The target was an HD domain-containing protein.

Target sequence: MINRLHMAMIELYKGDAKRIQHFCKVHSYAKLIAQMENVDDKCLFIIETAALTHDIGIHTCEEKYGECGGKLQEKEGPAIAAGLLDRLGFDSEVSERVQYLIGHHHTYNNIDGIDYQILVEADFLVNICDDNLTKDAALKAYNNIFKTESGKKICQEMFGL

Starting nanobody, numbered sequentially along the chain: QVQLVESGGGSVQAGGSLRLSCAASGQISSFQILGWFRQAPGKEREGVAALDRILDMTYYADSVKGRFTVSLDNAKNTVYLQMNSLKPEDTALYYCAAQRTYSHRWRGQLEYDYWGQGTQVTVSA

Predicted structure:
Amino acid sequence: MINRLHMAMIELYKGDAKRIQHFCKVHSYAKLIAQMENVDDKCLFIIETAALTHDIGIHTCEEKYGECGGKLQEKEGPAIAAGLLDRLGFDSEVSERVQYLIGHHHTYNNIDGIDYQILVEADFLVNICDDNLTKDAALKAYNNIFKTESGKKICQEMFGL
Amino acid sequence: QVQLVESGGGSVQAGGSLRLSCAASGQISSFQILGWFRQAPGKEREGVAALDRILDMTYYADSVKGRFTVSLDNAKNTVYLQMNSLKPEDTALYYCAAQRTYSHRWRGQLEYDYWGQGTQVTVSA
């Protein structure tokens, strides 16, 4: 089911290799962190689903607004994810949690649950590298964002912290 | 409910300095990006400077780098814009803005949840 979702996201973002590579990387890190933290199977499924779909709103935002940042993604993404997940036959409970995660994935105060925390950490691991942030900025993100033992370890190793 | 109120605008001769203040009625610590924008007559509103509270970084438009400094006083719940070496082209209505949701697009006006009413800065030749 995750592989079907992954292919559906690639098809939806046809021609946008950079964004396809982004959600592939976020999914890989989110899955790794979740497994190392020993989350249960339902939680892992939610994390993998959210990681693949978290940026689903970007093309709609760019078409509607001419730009797309965290706020606009949180606004537009949940409804698009709801439609895709329903079409692919995802359970409503999973779809509702994934929509919540998409609608908050750039909101860092009052993070609600380990699935949400892991998604935020995985997204930061990719963005620190892709945005060419300095080692000092990576250290600030490490101190301010990362809370899981696994996510901290990965961040330290990747960026020499 | 959050309100942002700018102050410190006024008239100054070229080469002079002004310090803008933006006081927040709510908890300024809940915002992830704090930004300054300006709008000159007949032009679109543009980003001037921003403070990123997650990465502890500051960003500046190329036209103001080295002359303007954004800073935050958490105890006073206030963000500042120090403007030095002012030029006539800096004449504009200056706005304070805040993002509750984090966006790397610090210039993206639609990414900001709260806006002040603006304070006028006029720089004469």

All structures and binding outcomes here are computed predictions, and none has been tested by experiment.

## Variant 1: L55I and Y102N

When L55I and Y102N were introduced, the predicted complex was weaker than with the starting design, which remained the incumbent. In CDR2, I55 still packed against target L133 and A141. In CDR3, N102 kept its backbone hydrogen bond with target H106 and its contact with target Y108. Nearby, binder I54 lost target F124 and binder T101 lost target E74. Those losses may have outweighed new hydrogen bonds elsewhere, but neither mutation could be singled out.

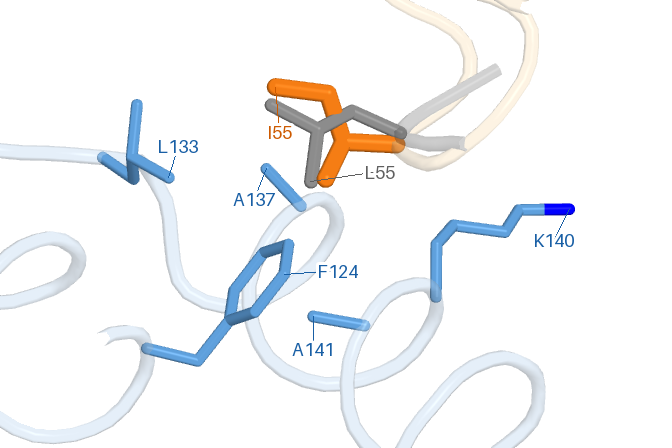
L55I near target L133 and A141, with the old side chain gray, the new one orange and target residues blue. The close-ups each come from a single predicted structure, whose polar contacts are dashed; the description keeps to bonds found in a majority of the models.

## Variant 2: L110Y

With L110Y, the nanobody was predicted to bind far more loosely than the incumbent. The CDR3 leucine had rested against target Y65 and L72. Tyrosine left both for target E67, suggesting that this hydrophobic patch suited a compact aliphatic side chain better than a ring.

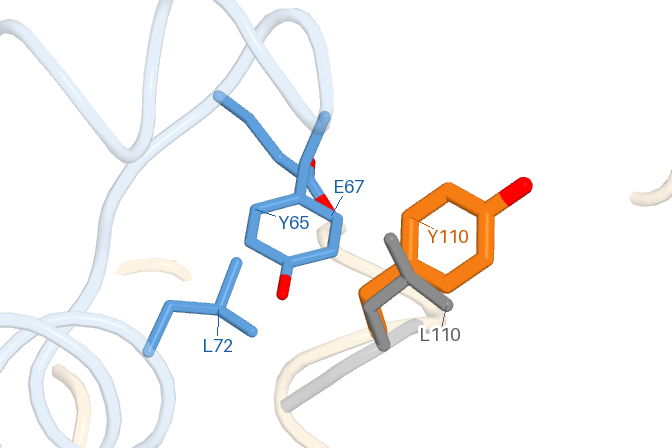
L110Y with target Y65, E67 and L72.

## Variant 3: I54T and L110D

Together, I54T and L110D pushed predicted binding downward. Threonine kept target Y108 and I145 and the backbone hydrogen bond to target N144, but no longer reached target F124. Aspartate made no lasting contact in place of the leucine. Both mutations removed hydrophobic surface, so either could have contributed.

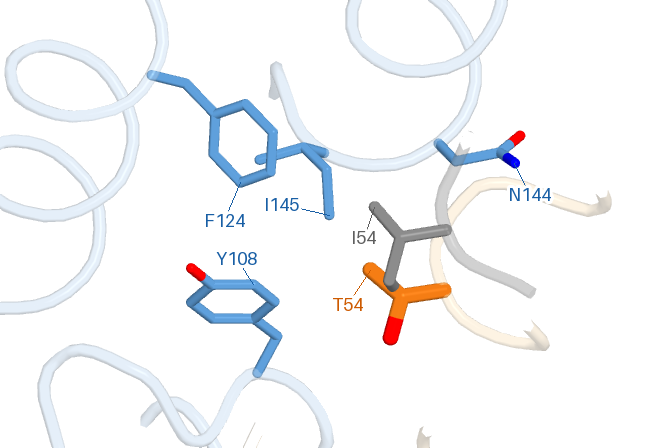
I54T with target Y108, F124, N144 and I145.

## Variant 4: G108D and Y112H

In the model, binding after G108D and Y112H fell below the incumbent's. Binder G108 had only grazed target E67, and aspartate brought a like charge against it, a plausible source of repulsion. Histidine, like the tyrosine before it, just brushed target K71. Binder Q32 also lost its hydrogen bonds to the backbone of target H106 and Y108.

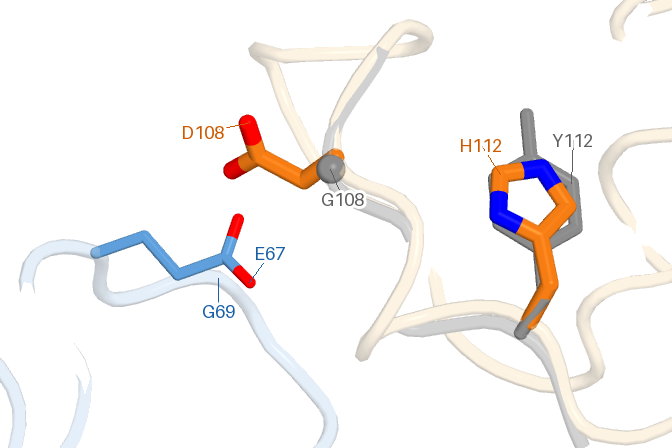
G108D and Y112H with target E67 and G69.

## Variant 5: H104S and L110D

When H104S and L110D were introduced, the modeled complex was weaker. Serine gave up the histidine's marginal contact with target D131. Aspartate again failed to replace the leucine's packing, only skimming target K71 and L72. That loss was the likelier cause, although L110D was never tried alone.

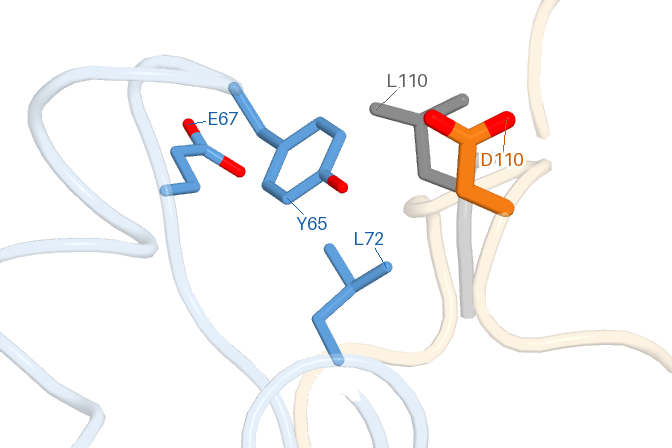
L110D with target Y65, E67 and L72.

## Variant 6: G108Y and E111R

Carrying G108Y and E111R, the nanobody was expected to bind far more loosely. Binder E111 had hydrogen-bonded to the backbone of target G69, G70 and K71, accepting bonds in a way arginine's side chain cannot. Tyrosine also added bulk where glycine had sat near target E67. No reliable bound structure emerged, so the new contacts could not be read.

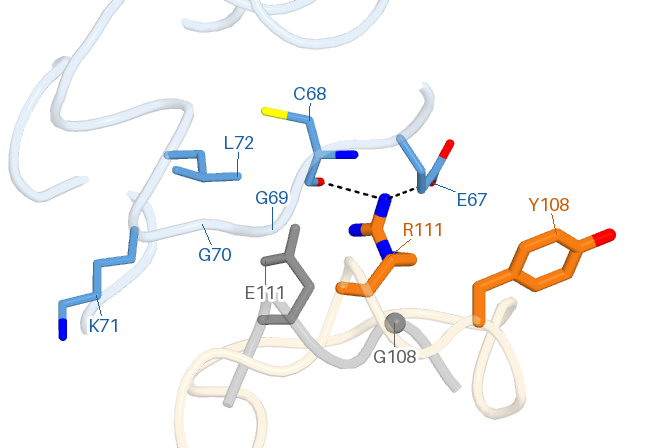
E111R and G108Y with target E67, G69, G70 and K71.

## Variant 7: T101I and E111D

T101I and E111D drove predicted binding sharply downward. Binder T101 had nestled among target G70, K71, E74 and H106. Isoleucine removed its hydroxyl and added bulk, while aspartate kept the charge at 111 but shortened its reach. Either might have upset the fit, but the modeled placement was too uncertain to tell.

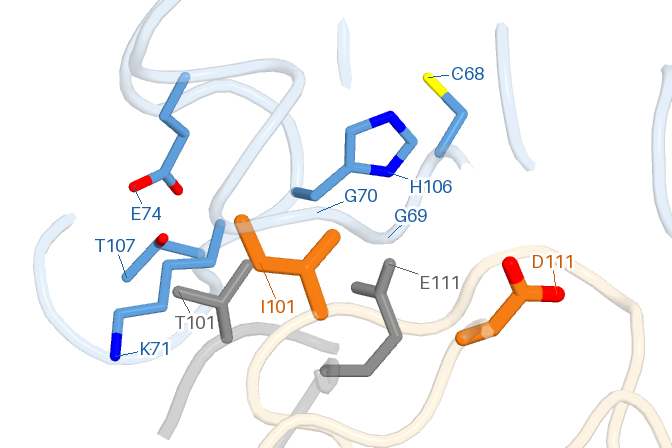
T101I and E111D with target G69, G70, K71, E74 and H106.

## Variant 8: T101S and G108S

According to the model, binding rose after T101S and G108S, and this variant became the incumbent. S101 packed less widely than threonine, retaining target K71, but formed hydrogen bonds to target E74 and T107. Binder S108 hydrogen-bonded to target E67. Small hydroxyl donors appeared to suit these acidic neighbors, even though binder E111 now lay near the like charge of E67. The two serines' contributions could not be separated.

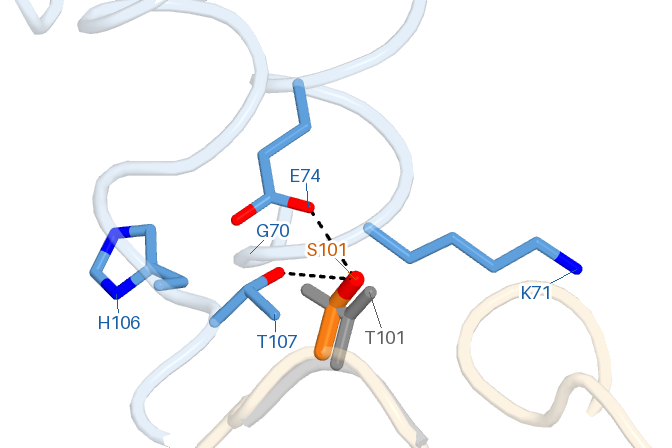
T101S with target K71, E74 and T107.

## Variant 9: H104R

When H104R was added, the predicted complex was tighter, and the mutation joined the incumbent. Histidine had scarcely reached target D131, whereas the longer, positively charged arginine formed a salt bridge with it. That pairing probably explained the gain, despite binder R105 losing its packing against target E67.

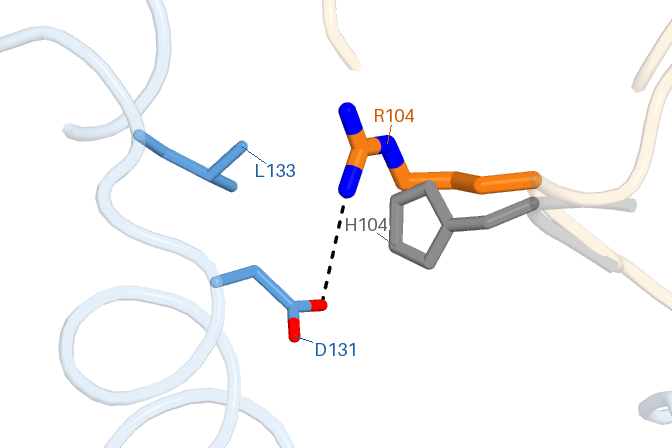
H104R with target D131 and L133.

## Variant 10: I54F

With I54F, the nanobody was predicted to bind far more loosely than the incumbent. The ring kept target Y108 and I145 but packed against target N144 instead of F124. Binder Q32 lost its hydrogen bonds, and binder E111 lost contact with target L72. Since threonine had also missed F124, this site seemed to need isoleucine's size and shape.

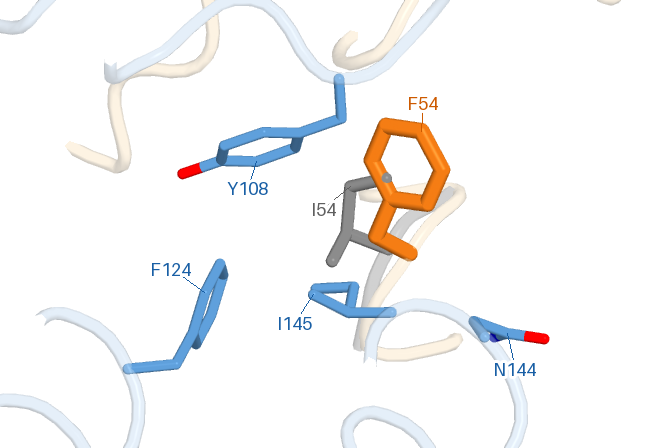
I54F with target Y108, F124, N144 and I145.

## Variant 11: E111R

On its own, E111R sent predicted binding steeply downward and left no trustworthy bound structure. Reversing the charge might have relieved repulsion from target E67, but it removed the carboxylate that held the backbone of target G69 to K71. Those hydrogen bonds apparently mattered much more.

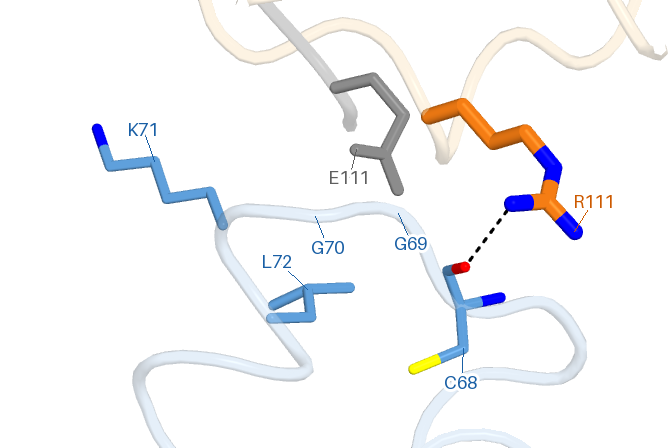
E111R with target G69, G70, K71 and L72.

## Variant 12: S30Q

In the model, binding after S30Q stayed about level, and the incumbent was retained. Serine and glutamine at this CDR1 position both made only glancing contact with target N109, so the longer side chain found no new partner.

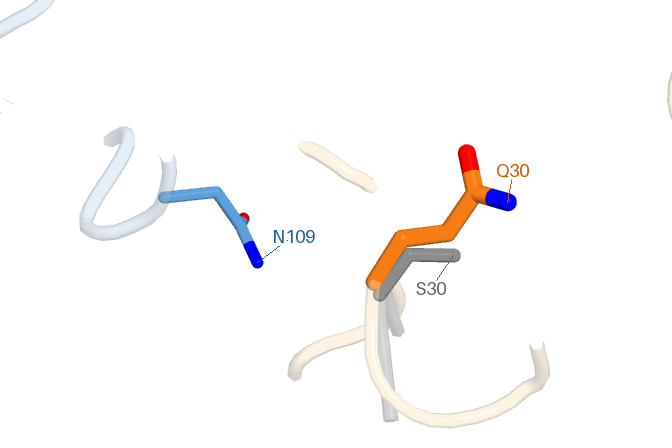
S30Q with target N109.

## Variant 13: Y102F

When Y102F was introduced, the predicted complex was far weaker. Phenylalanine kept the backbone hydrogen bond with target H106 and packed against both H106 and target Y108. Elsewhere, binder Q32 lost its hydrogen bonds and binder I54 lost target F124. The missing hydroxyl had no identified target partner, so the contacts did not readily explain so large a drop.

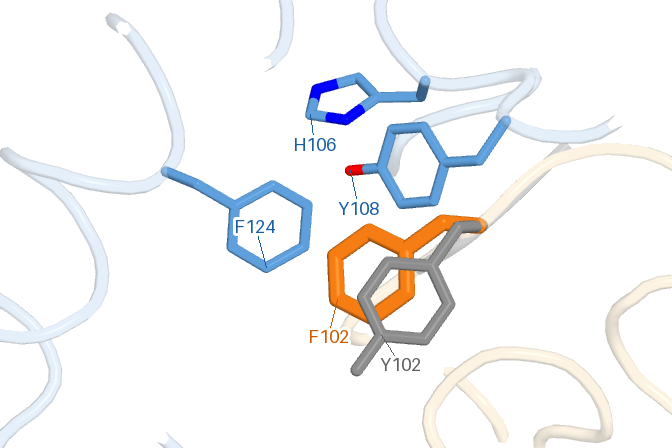
Y102F with target H106, Y108 and F124.

## Variant 14: Q32A and D56E

With Q32A and D56E, the nanobody was expected to bind more tightly, and both entered the incumbent. Alanine gave up the CDR1 glutamine's hydrogen bonds to target H106 and Y108, which were evidently dispensable here. In CDR2, the longer glutamate kept the salt bridge with target K140 and added a hydrogen bond to target N144. Binder Y102 also gained contact with target F124. Either mutation could have driven the improvement.

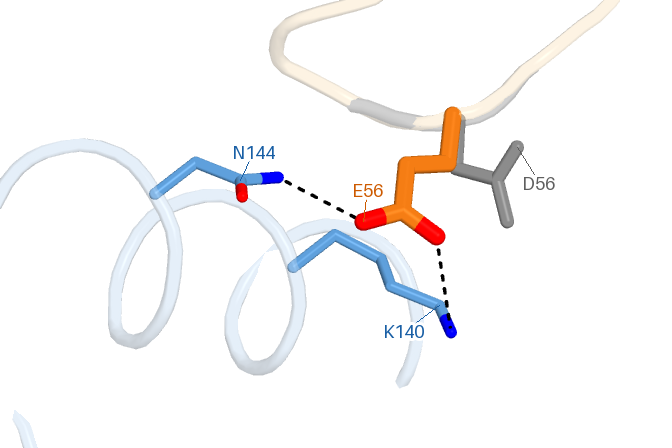
D56E with target K140 and N144.

## Variant 15: E56D and E111G

E56D and E111G pushed predicted binding downward, and neither was kept. Aspartate retained the salt bridge with target K140 but lost the bond to N144. Glycine gave up the hydrogen bonds to target G69, G70 and K71. Binder R105 also lost its salt bridge with target E67, and binder L110 lost target Y65, suggesting that CDR3 had loosened.

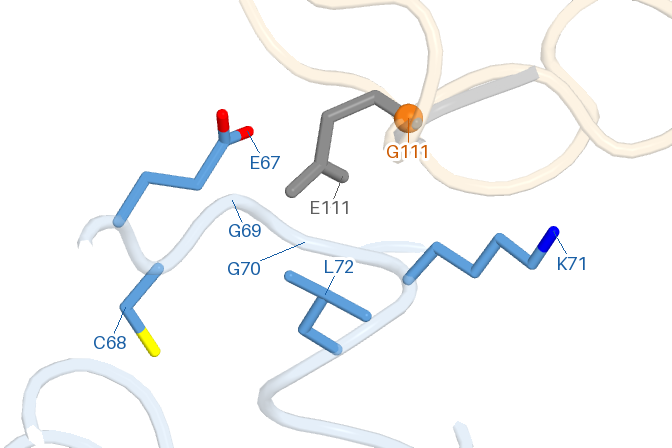
E111G with target E67, G69, G70, K71 and L72.

## What the target favored

The best design was variant 14, carrying Q32A, D56E, T101S, H104R and G108S. It was predicted to bind far better than the start, with a confidently modeled interface.

Final sequence: QVQLVESGGGSVQAGGSLRLSCAASGQISSFAILGWFRQAPGKEREGVAALDRILEMTYYADSVKGRFTVSLDNAKNTVYLQMNSLKPEDTALYYCAAQRSYSRRWRSQLEYDYWGQGTQVTVSA

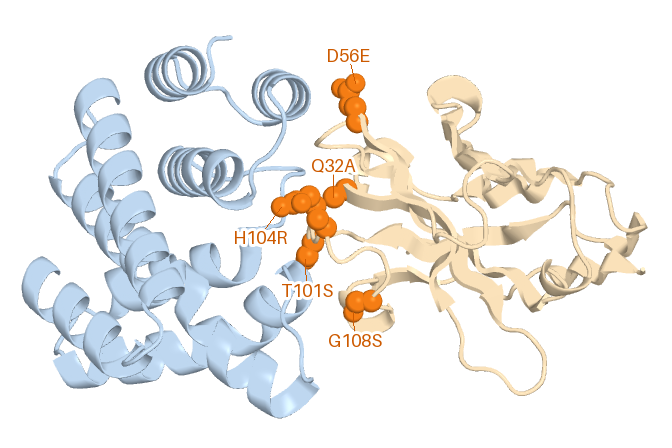
The final complex, with the target pale blue, the binder pale orange and mutated side chains as orange spheres.

In CDR3, the predictions favored glutamate at 111 against the backbone of target G69 to K71, leucine at 110 against target Y65 and L72, and tyrosine at 102 beside target H106, Y108 and F124. Acidic target residues were best met by hydrogen-bond donors or positive charge: serine at 101 for E74, serine at 108 for E67, and arginine at 104 for D131. Binder R105 and D113 formed salt bridges with target E67 and K71 but were never varied.

In CDR2, the predictions favored isoleucine at 54 against target Y108, F124 and I145, and an acid at 56 for target K140, with glutamate also reaching N144. CDR1 positions 30 and 32 appeared more forgiving.

The clearest changes to avoid, each predicted to be very costly alone, were an aromatic ring at binder 54 or 110, phenylalanine at 102 and arginine at 111. Aspartate at 108 or 110 and shorter side chains at 111 also looked unfavorable, though they were tried only alongside other mutations.